# Mutating a minibinder against a Nocardiopsaceae restriction endonuclease

A phenylalanine projecting from a helix marked the middle of the site on the target, a restriction endonuclease from Nocardiopsaceae. Every structure here was predicted, and every binding outcome was inferred from those structures rather than measured.

Target sequence: MGEPATQPSTDTLARPSRSDNSELARVLSAQLGIDLTPREFTLADGTRVGVDAADGNPPKLLVQCSPVQGQVKSAQRNKVIADAFKLSWLRDTHFPDARLLLVLGEPLARLFGRGAWLPSALASHGITVALVDEGQNVRMLDIGT

Starting minibinder, 63 residues: SSEKRREAKRFFRRFISDMPEEDRREAMRYYERLEREAREAEEENNGEGGFFYYLFNGRRRRQ

Computed backbone of the complex, before any changes:
């Protein structure tokens, strides 16, 4: 290990997490019976936008994942909101027939507790939610869609 | 264009409209930070990629 300690970026190394997303996509595919892989779409203005998983092009299902298993703070909640916005925007502007799925790490289930606004907001925008635990077990959350 | 940016911001406001007031303000501050970072990235790249690319993809990460 002659590697400098100043390479926390190696851990940062935070190695491209593409294989993590791929494994989750594989698990989701098996559970949902739909072939889900990470995908990138080119929009009308030439912009490329990726989603964590989709079933095809054009997509019938668009998925964003925040499989965080640690402490939930404002940053994680903000990412969930941003992902939901991204999915809704893509459906409304480019893929009107797509269903929308948000896959969240189990600790984020607290955002759906008693009195929370988020479940109603997601349901009103047609976004389905699933939870994933540390073992990659995925369950659908009934939020009244 | 600035019209499309304003339209996207109005859409975001509607998207979060059921949030309690404090949470709504926090979400708007977050959106405004993303918006500013997207404009800066767009300017650094001479307009390449466009505002929405940076809004949704961030500076250098793809997916």
């Amino acid at each position: 290990m002659g590697e400098p300690a100043t390479q926390p970026s190696t851990d940062t190394l935070a190695r491209p997490s593409r294989s993590d997303n791929s494994e989750l996509a594989r698990v989701l595919s098996a559970q949902l019976g739909i072939d889900l892989t990470p995908r990138e779409f080119t929009l009308a203005d030439g912009t490329r936008v990726g989603v964590d998983a989709a079933d095809g092009n054009p997509p019938k299902l668009l998925v964003q994942c925040s499989p965080v298993q640690g402490q939930v703070k404002s940053a994680q909640r903000n990412k969930v909101i941003a992902d939901a916005f991204k999915l809704s925007w893509l459906r409304d502007t480019h893929f009107p027939d797509a269903r929308l799925l948000l896959v969240l790490g189990e600790p984020l289930a607290r955002l759906f507790g008693r009195g929370a606004w988020l479940p109603s907001a997601l349901a009103s925008h047609g976004i389905t939610v699933a939870l994933v635990d540390e073992g990659q077990n995925v369950r659908m959350l009934d939020i009244g869609t | 264009s600035s019209e499309k940016r304003r339209e996207a911001k109005r859409f975001f406001r509607r998207f979060i409209s059921d949030m309690p007031e404090e949470d709504r303000r926090e979400a708007m501050r977050y959106y405004e930070r993303l918006e500013r970072e997207a404009r800066e990235a767009e300017e650094e790249n001479n307009g390449e990629g466009g505002f929405f690319y940076y809004l949704f993809n961030g500076r250098r990460r793809r997916q």

In the starting model, binder residues Phe11, Phe12, Phe15, Tyr31 and Phe56 gathered around that phenylalanine, target Phe85. The target's Ile81, Trp89 and Trp117 extended the nonpolar surface, while its Arg77 paired with binder Asp23 and Glu26. Each step mutated the binder, starting from the best design so far.

## Step 1: Phe56Asn

Relative to the starting design, Phe56Asn was predicted to disfavor complex formation. Phe56, in helix 3, had rested against target Phe85, Lys86 and Trp89, and the variant could not be placed reliably. A small polar amide probably could not cover that aromatic patch. Phe56 stayed.

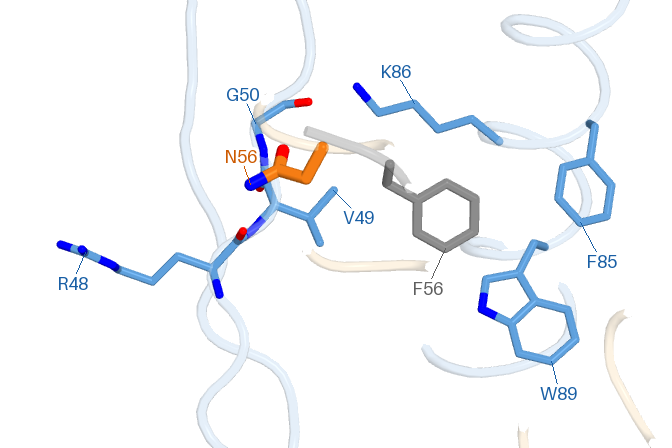
Phe56Asn overlaid on the earlier pose, with the old side chain gray, the new one orange, and target residues including Phe85, Lys86 and Trp89 blue. In every panel, a dashed line is a polar contact in that particular model; a bond that most other predictions lack is treated as absent in the text.

## Step 2: Ile16Glu and Glu26Gln

Applied together, Ile16Glu and Glu26Gln disfavored predicted binding. Ile16 in helix 1 had grazed target Ile81, while Glu26 in helix 2 had hydrogen-bonded to target Ser74 and paired with Arg77. Either a charge added near nonpolar surface or the loss of that salt bridge could explain the variant's uncertain placement. Neither mutation was kept.

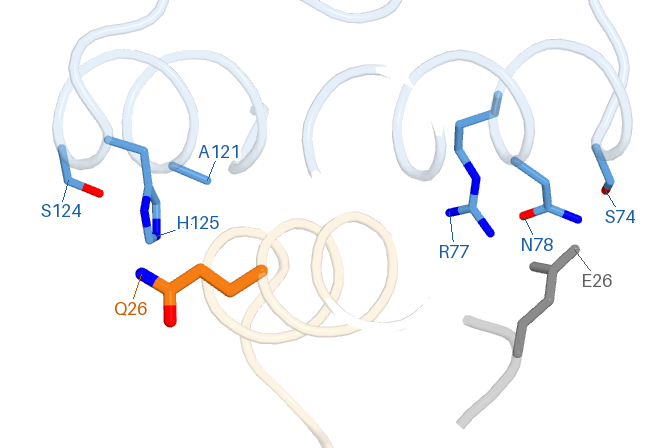
Glu26Gln overlaid on the earlier pose, near target Ser74, Arg77 and Asn78.

## Step 3: Asn57Phe

Owing to Asn57Phe, the modelled complex weakened. Asn57 in helix 3 had only brushed target Arg48, Val49 and Gly50, and the variant had no dependable orientation. This edge may have offered no pocket for a rigid ring. The mutation was dropped.

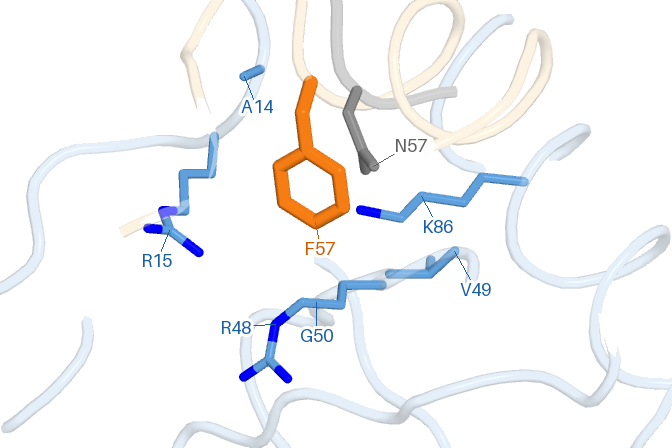
Asn57Phe beside target Arg48, Val49 and Gly50.

## Step 4: Asn57Phe and Arg60Lys

What Asn57Phe with Arg60Lys did to predicted binding was reduce it. Binder loop residue Arg60 had made no lasting target contact, and placement was again uncertain. Exchanging one positive side chain for another did not rescue Asn57Phe, so both were discarded.

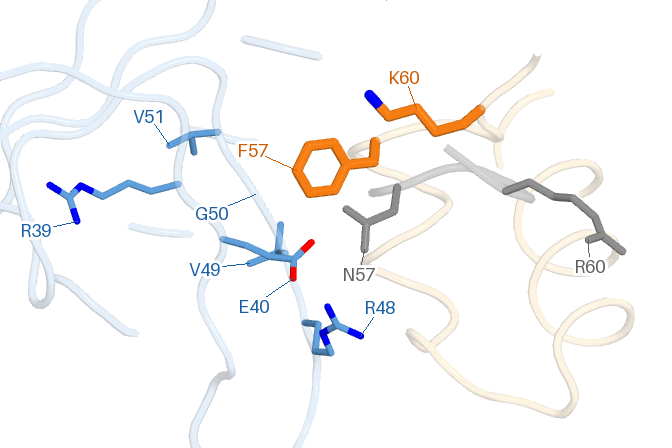
Asn57Phe and Arg60Lys with target Glu40, Arg48 and Val49.

## Step 5: Pro20Arg

Engineered into the starting design, Pro20Arg roughly preserved computed binding. The loop proline had leaned on target Trp117, which arginine merely skimmed. Binder Phe15 gained contact with target Ile127, perhaps compensating. With no clear advantage to the change, Pro20 remained.

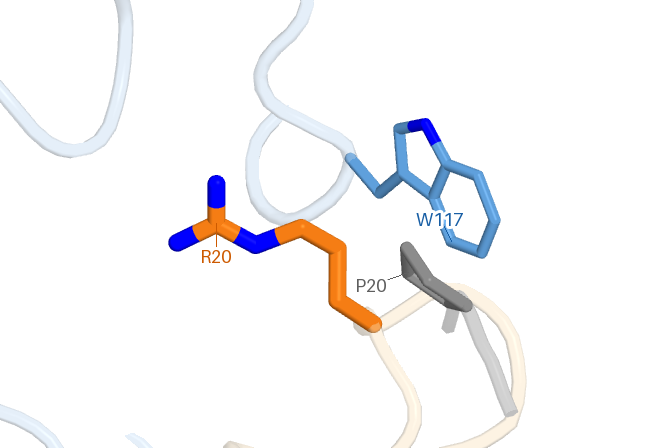
Pro20Arg beside target Trp117.

## Step 6: Ala8Trp and Glu26Leu

Relative to the best design so far, Ala8Trp with Glu26Leu seemed to disfavor the modelled complex. Ala8 in helix 1 had lightly touched target Phe85 and Trp89, and no convincing arrangement emerged afterward. Tryptophan may have crowded those rings, while leucine could not form a salt bridge with target Arg77. The pair was dropped with its effects unseparated.

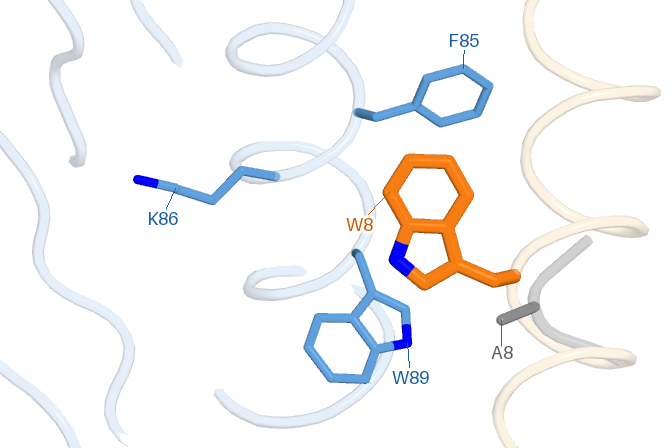
Ala8Trp with target Phe85, Lys86 and Trp89.

## Step 7: Tyr30Thr

Applied to the best design so far, Tyr30Thr disfavored predicted binding. Tyr30 in helix 2 had lain against target Asn78, whereas the variant's position was unresolved. Threonine probably lacked the reach, and its branched side chain suits helices poorly. Tyr30 stayed.

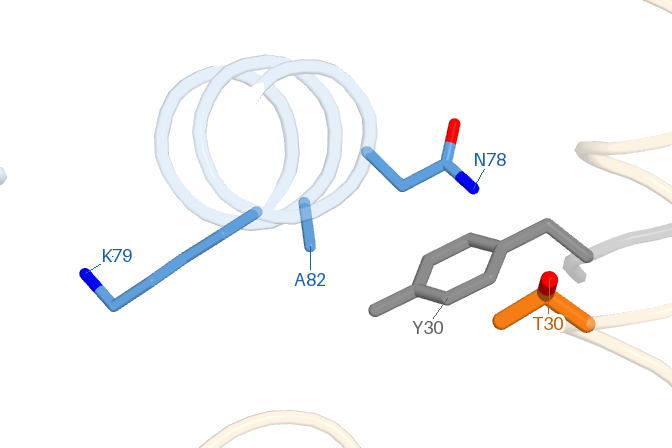
Tyr30Thr near target Asn78, Lys79 and Ala82.

## Step 8: Asn57Arg

Owing to Asn57Arg, the predicted complex strengthened. Asparagine's glancing contacts with target Arg48, Val49 and Gly50 gave way to an arginine with no steady partner, so the contacts did not explain the gain. Asn57Arg was carried forward.

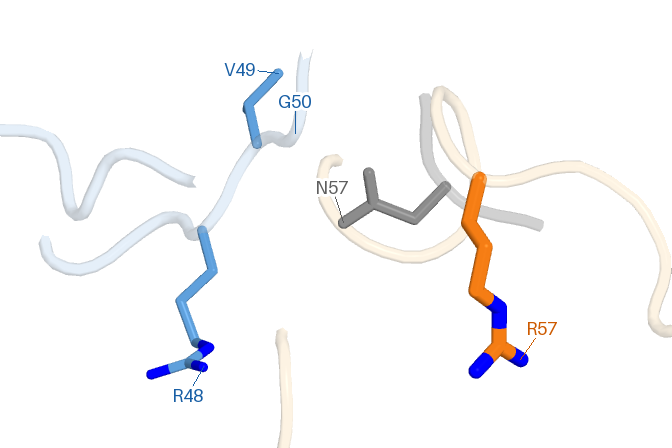
Asn57Arg with target Arg48, Val49 and Gly50.

## Step 9: Glu26Trp

The effect of Glu26Trp on expected binding was to reduce it. Glu26 had still paired with target Arg77, and the variant lacked a trustworthy placement. Made alone, this mutation suggested that an acid suited the position better than a bulky neutral ring. Glu26 was retained.

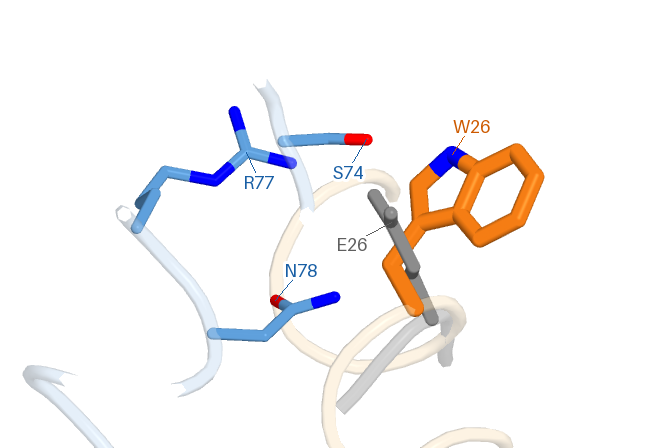
Glu26Trp near target Ser74, Arg77 and Asn78.

## Step 10: Phe52Thr

Introduced into helix 3, Phe52Thr left predicted binding about the same. Phenylalanine had contacted target Trp89, and threonine met both Trp89 and Thr47, while binder Lys4 gained a salt bridge to target Asp45. A ring appeared dispensable here, but without an improvement Phe52 stayed.

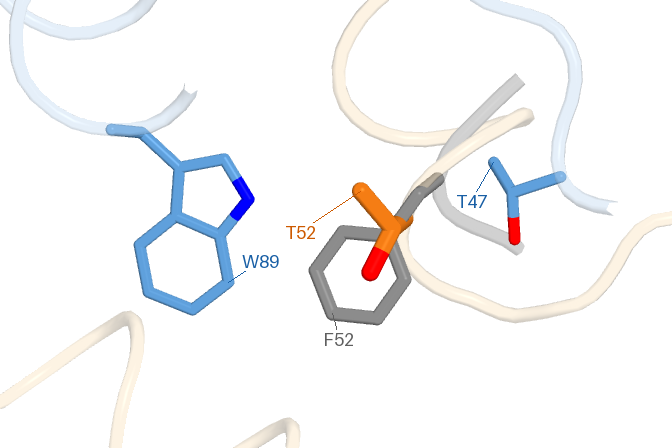
Phe52Thr with target Thr47 and Trp89.

## Step 11: Phe11His and Gly49Leu

Relative to the best design so far, Phe11His with Gly49Leu was predicted to favor complex formation. In helix 1, histidine kept phenylalanine's contacts with target Phe85, Trp89 and Asp92, gave up Ser88, and added a hydrogen bond to Asp92. A polar ring plausibly suited this boundary between aromatic and acidic surface.

In the loop, Gly49 by then had no steady partner, whereas leucine lay against target Arg48. Binder Lys4 also paired with target Asp45, and binder Met19 regained contact with target Ile81. Both mutations were carried forward, although neither could be credited alone.

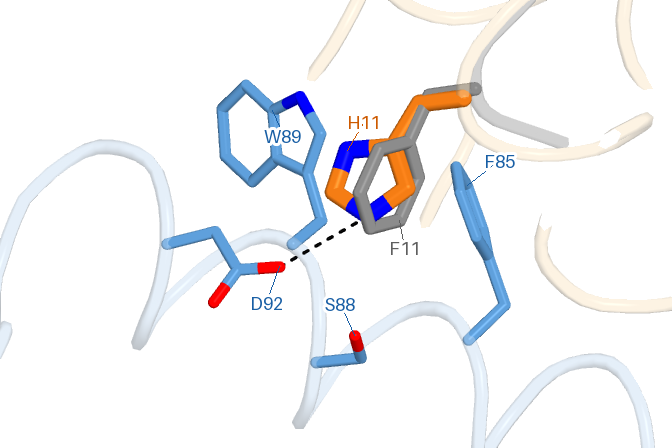
Phe11His among target Phe85, Ser88, Trp89 and Asp92.

## Step 12: Phe15Trp and Tyr30Phe

Applied together, Phe15Trp and Tyr30Phe strongly disfavored computed binding. Phe15 in helix 1 had nestled among target Ala84, Phe85, Ser88, His125 and Ile127, and Tyr30 against target Asn78. The variant found no reliable seat. Tryptophan may have overfilled the pocket, though losing the tyrosine hydroxyl could also have mattered. Both were dropped.

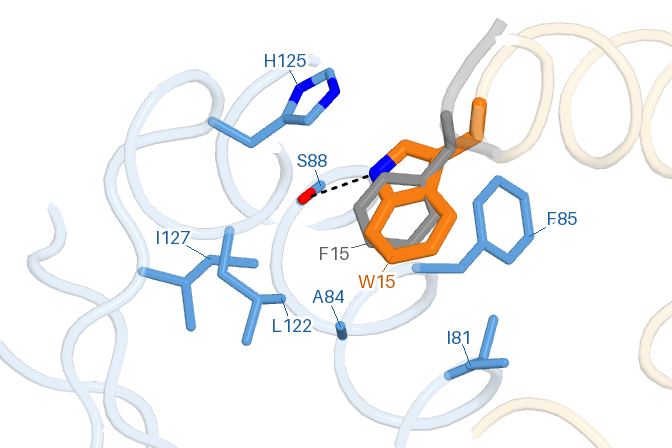
Phe15Trp among target Ala84, Phe85, His125 and Ile127.

## Step 13: Asp23Arg and Phe52Ile

Owing to Asp23Arg and Phe52Ile, the modelled complex weakened greatly. Asp23 in helix 2 had paired with target Arg77, and Phe52 had covered target Thr47 and Trp89. The new geometry was uncertain. Charge repulsion seemed the likelier cause, since position 52 had tolerated threonine, but neither mutation was isolated or kept.

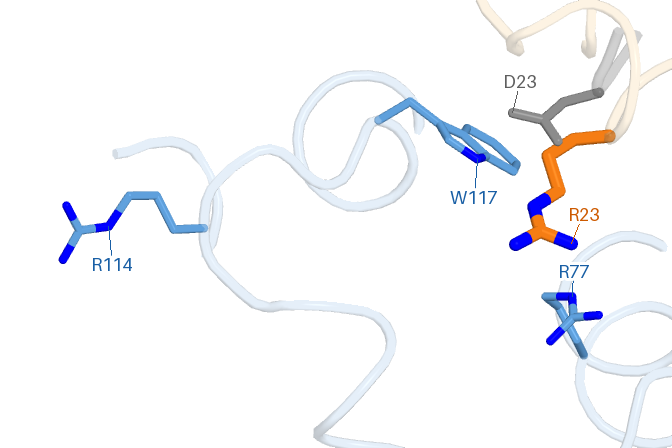
Asp23Arg near target Arg77, Arg114 and Trp117.

## Step 14: Tyr30Thr and Glu48Leu

What Tyr30Thr with Glu48Leu did to predicted binding was reduce it sharply. Binder loop residue Glu48 had no persistent target contact, and the variant could not be confidently positioned. Removing the ring beside target Asn78 probably hurt again, with the leucine's share unknown. Both were discarded.

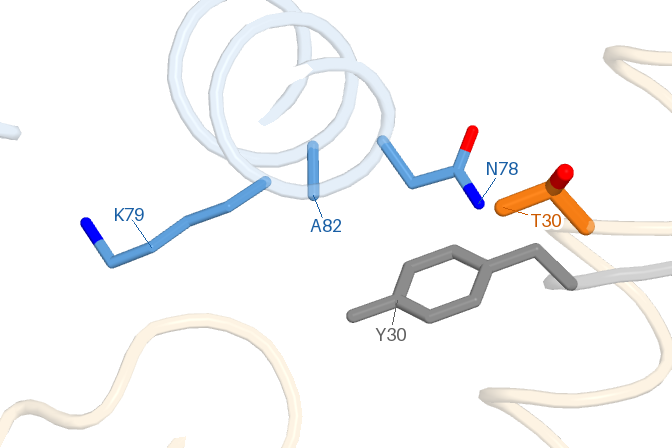
Tyr30Thr with target Asn78, Lys79 and Ala82.

## Step 15: Glu26Tyr and Tyr31Trp

Engineered into helix 2, Glu26Tyr and Tyr31Trp markedly loosened predicted binding. Tyr26 lay against target Asn78 in place of the salt bridge to Arg77, while Trp31 still met target Phe85. Binder His11 lost its packing against target Asp92, as did binder Phe15 against target Ile127. The added bulk may have shifted helix 1, compounding the lost charge pair. Neither mutation was kept.

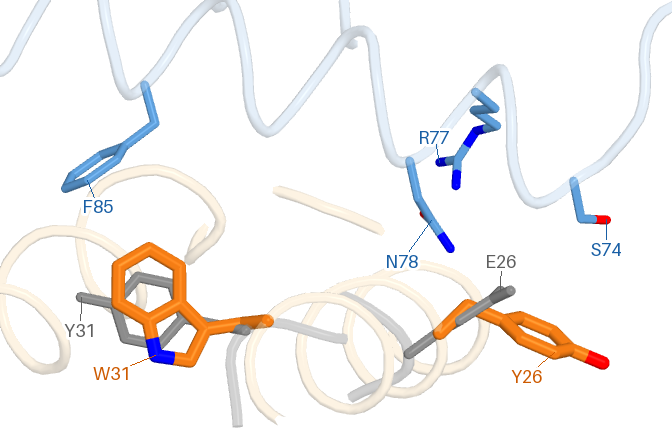
Glu26Tyr and Tyr31Trp with target Arg77, Asn78 and Phe85.

## Step 16: Tyr53Asp

Relative to the best design so far, Tyr53Asp was predicted to disfavor complex formation strongly. This helix 3 position still contacted target Arg48, but aspartate brought its negative charge close to target Glu40. Binder Leu49 lost its hold on target Arg48, which instead made a backbone hydrogen bond with binder Glu48. Repulsion and lost packing probably outweighed that bond, and Tyr53 stayed.

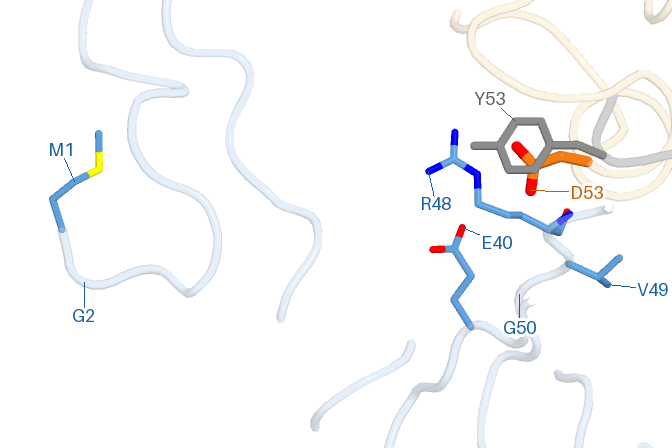
Tyr53Asp near target Glu40, Arg48 and Val49.

## Step 17: Tyr31Leu

Applied to the best design so far, Tyr31Leu heavily disfavored modelled binding. Tyr31 had pressed against target Phe85, and the variant had no well-defined placement. Hydrophobicity alone seemed insufficient, perhaps because leucine lacked the reach and flat face of a ring. Tyr31 was retained.

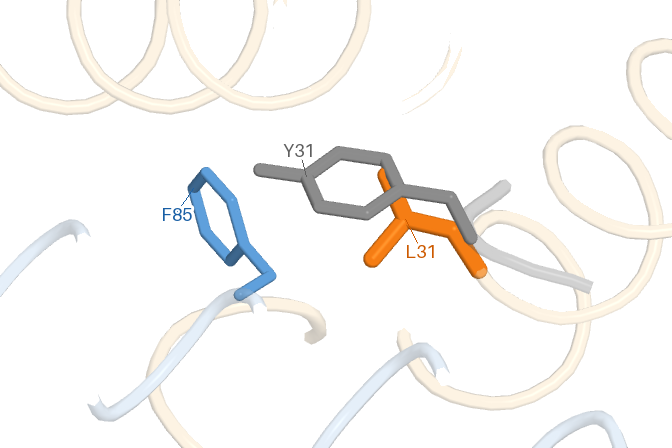
Tyr31Leu beside target Phe85.

## Step 18: Arg5Ile and Met19Phe

Owing to Arg5Ile and Met19Phe, the predicted complex strengthened greatly. Position 5 in helix 1 made no steady target contact before or after. In the loop, Phe19 kept methionine's contacts with target Ile81 and Trp117 and also reached Ala121, while binder Asp23 settled against target Trp117. A rigid ring probably filled this nonpolar hollow better, although an indirect contribution from Ile5 could not be excluded. Both were carried forward.

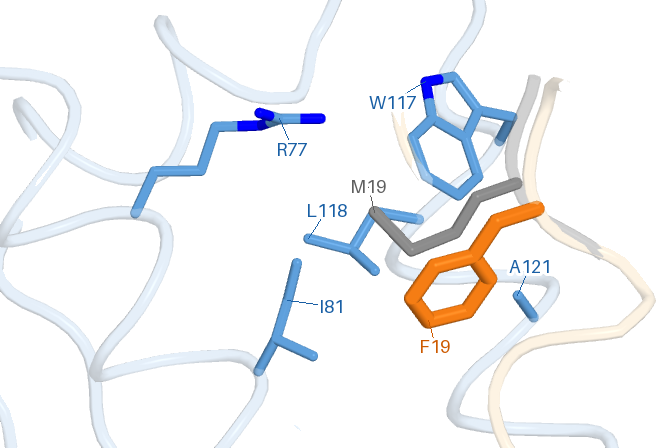
Met19Phe among target Ile81, Trp117 and Ala121.

## Step 19: Ala8Asn

The effect of Ala8Asn on computed binding was a large reduction. Where alanine had grazed target Phe85 and Trp89, asparagine pressed on the former and hydrogen-bonded to the latter. However, binder His11 lost its packing against target Asp92, and binder Tyr31 no longer met target Phe85. The larger residue may have wedged the surfaces apart, so Ala8 stayed.

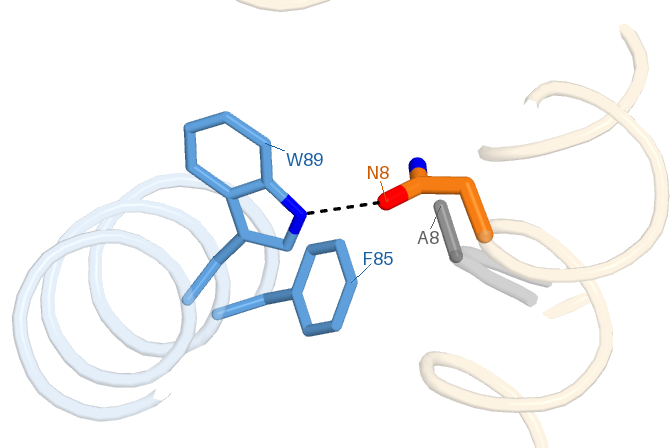
Ala8Asn beside target Phe85 and Trp89.

## The final design

The best design overall carried Arg5Ile, Phe11His, Met19Phe, Gly49Leu and Asn57Arg. It was predicted to bind far better than the start, with a confidently modelled interface.

Final sequence: SSEKIREAKRHFRRFISDFPEEDRREAMRYYERLEREAREAEEENNGELGFFYYLFRGRRRRQ

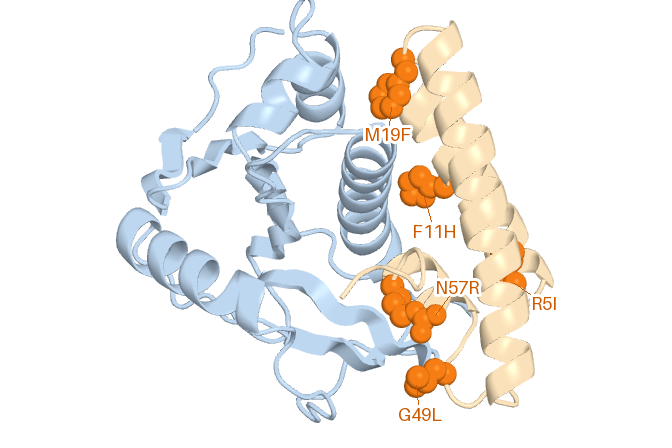
The final complex, with the target pale blue, the binder pale orange, and side chains that differ from the start as orange spheres.

## What this target wanted from a binder

The predictions favored an aromatic cluster around target Phe85 and Trp89, supplied by binder His11, Phe12, Phe15, Tyr31 and Phe56. Single mutations supported the rings at 31 and 56, while Phe12 went untested. Within this cluster, alanine fared best at binder position 8, and position 52 tolerated threonine.

Around that core, the models favored acids at binder positions 23 and 26 facing target Arg77, Tyr30 against target Asn78, and Tyr53 against target Arg48. The binder's His11 by target Asp92, Leu49 by target Arg48, and Phe19 by target Ile81, Trp117 and Ala121 were also favored, though each arrived in a paired mutation. Arginine was preferred at binder position 57 without an evident contact to explain it.

The predictions argued against shrinking the binder's rings at 30, 31 and 56, placing an acid near target Glu40, or putting phenylalanine at binder position 57. Paired mutations also cautioned against a positive charge facing target Arg77 and tryptophan at binder positions 8, 15 or 31. A new hydrogen bond did not by itself improve predicted binding when established packing was lost around it.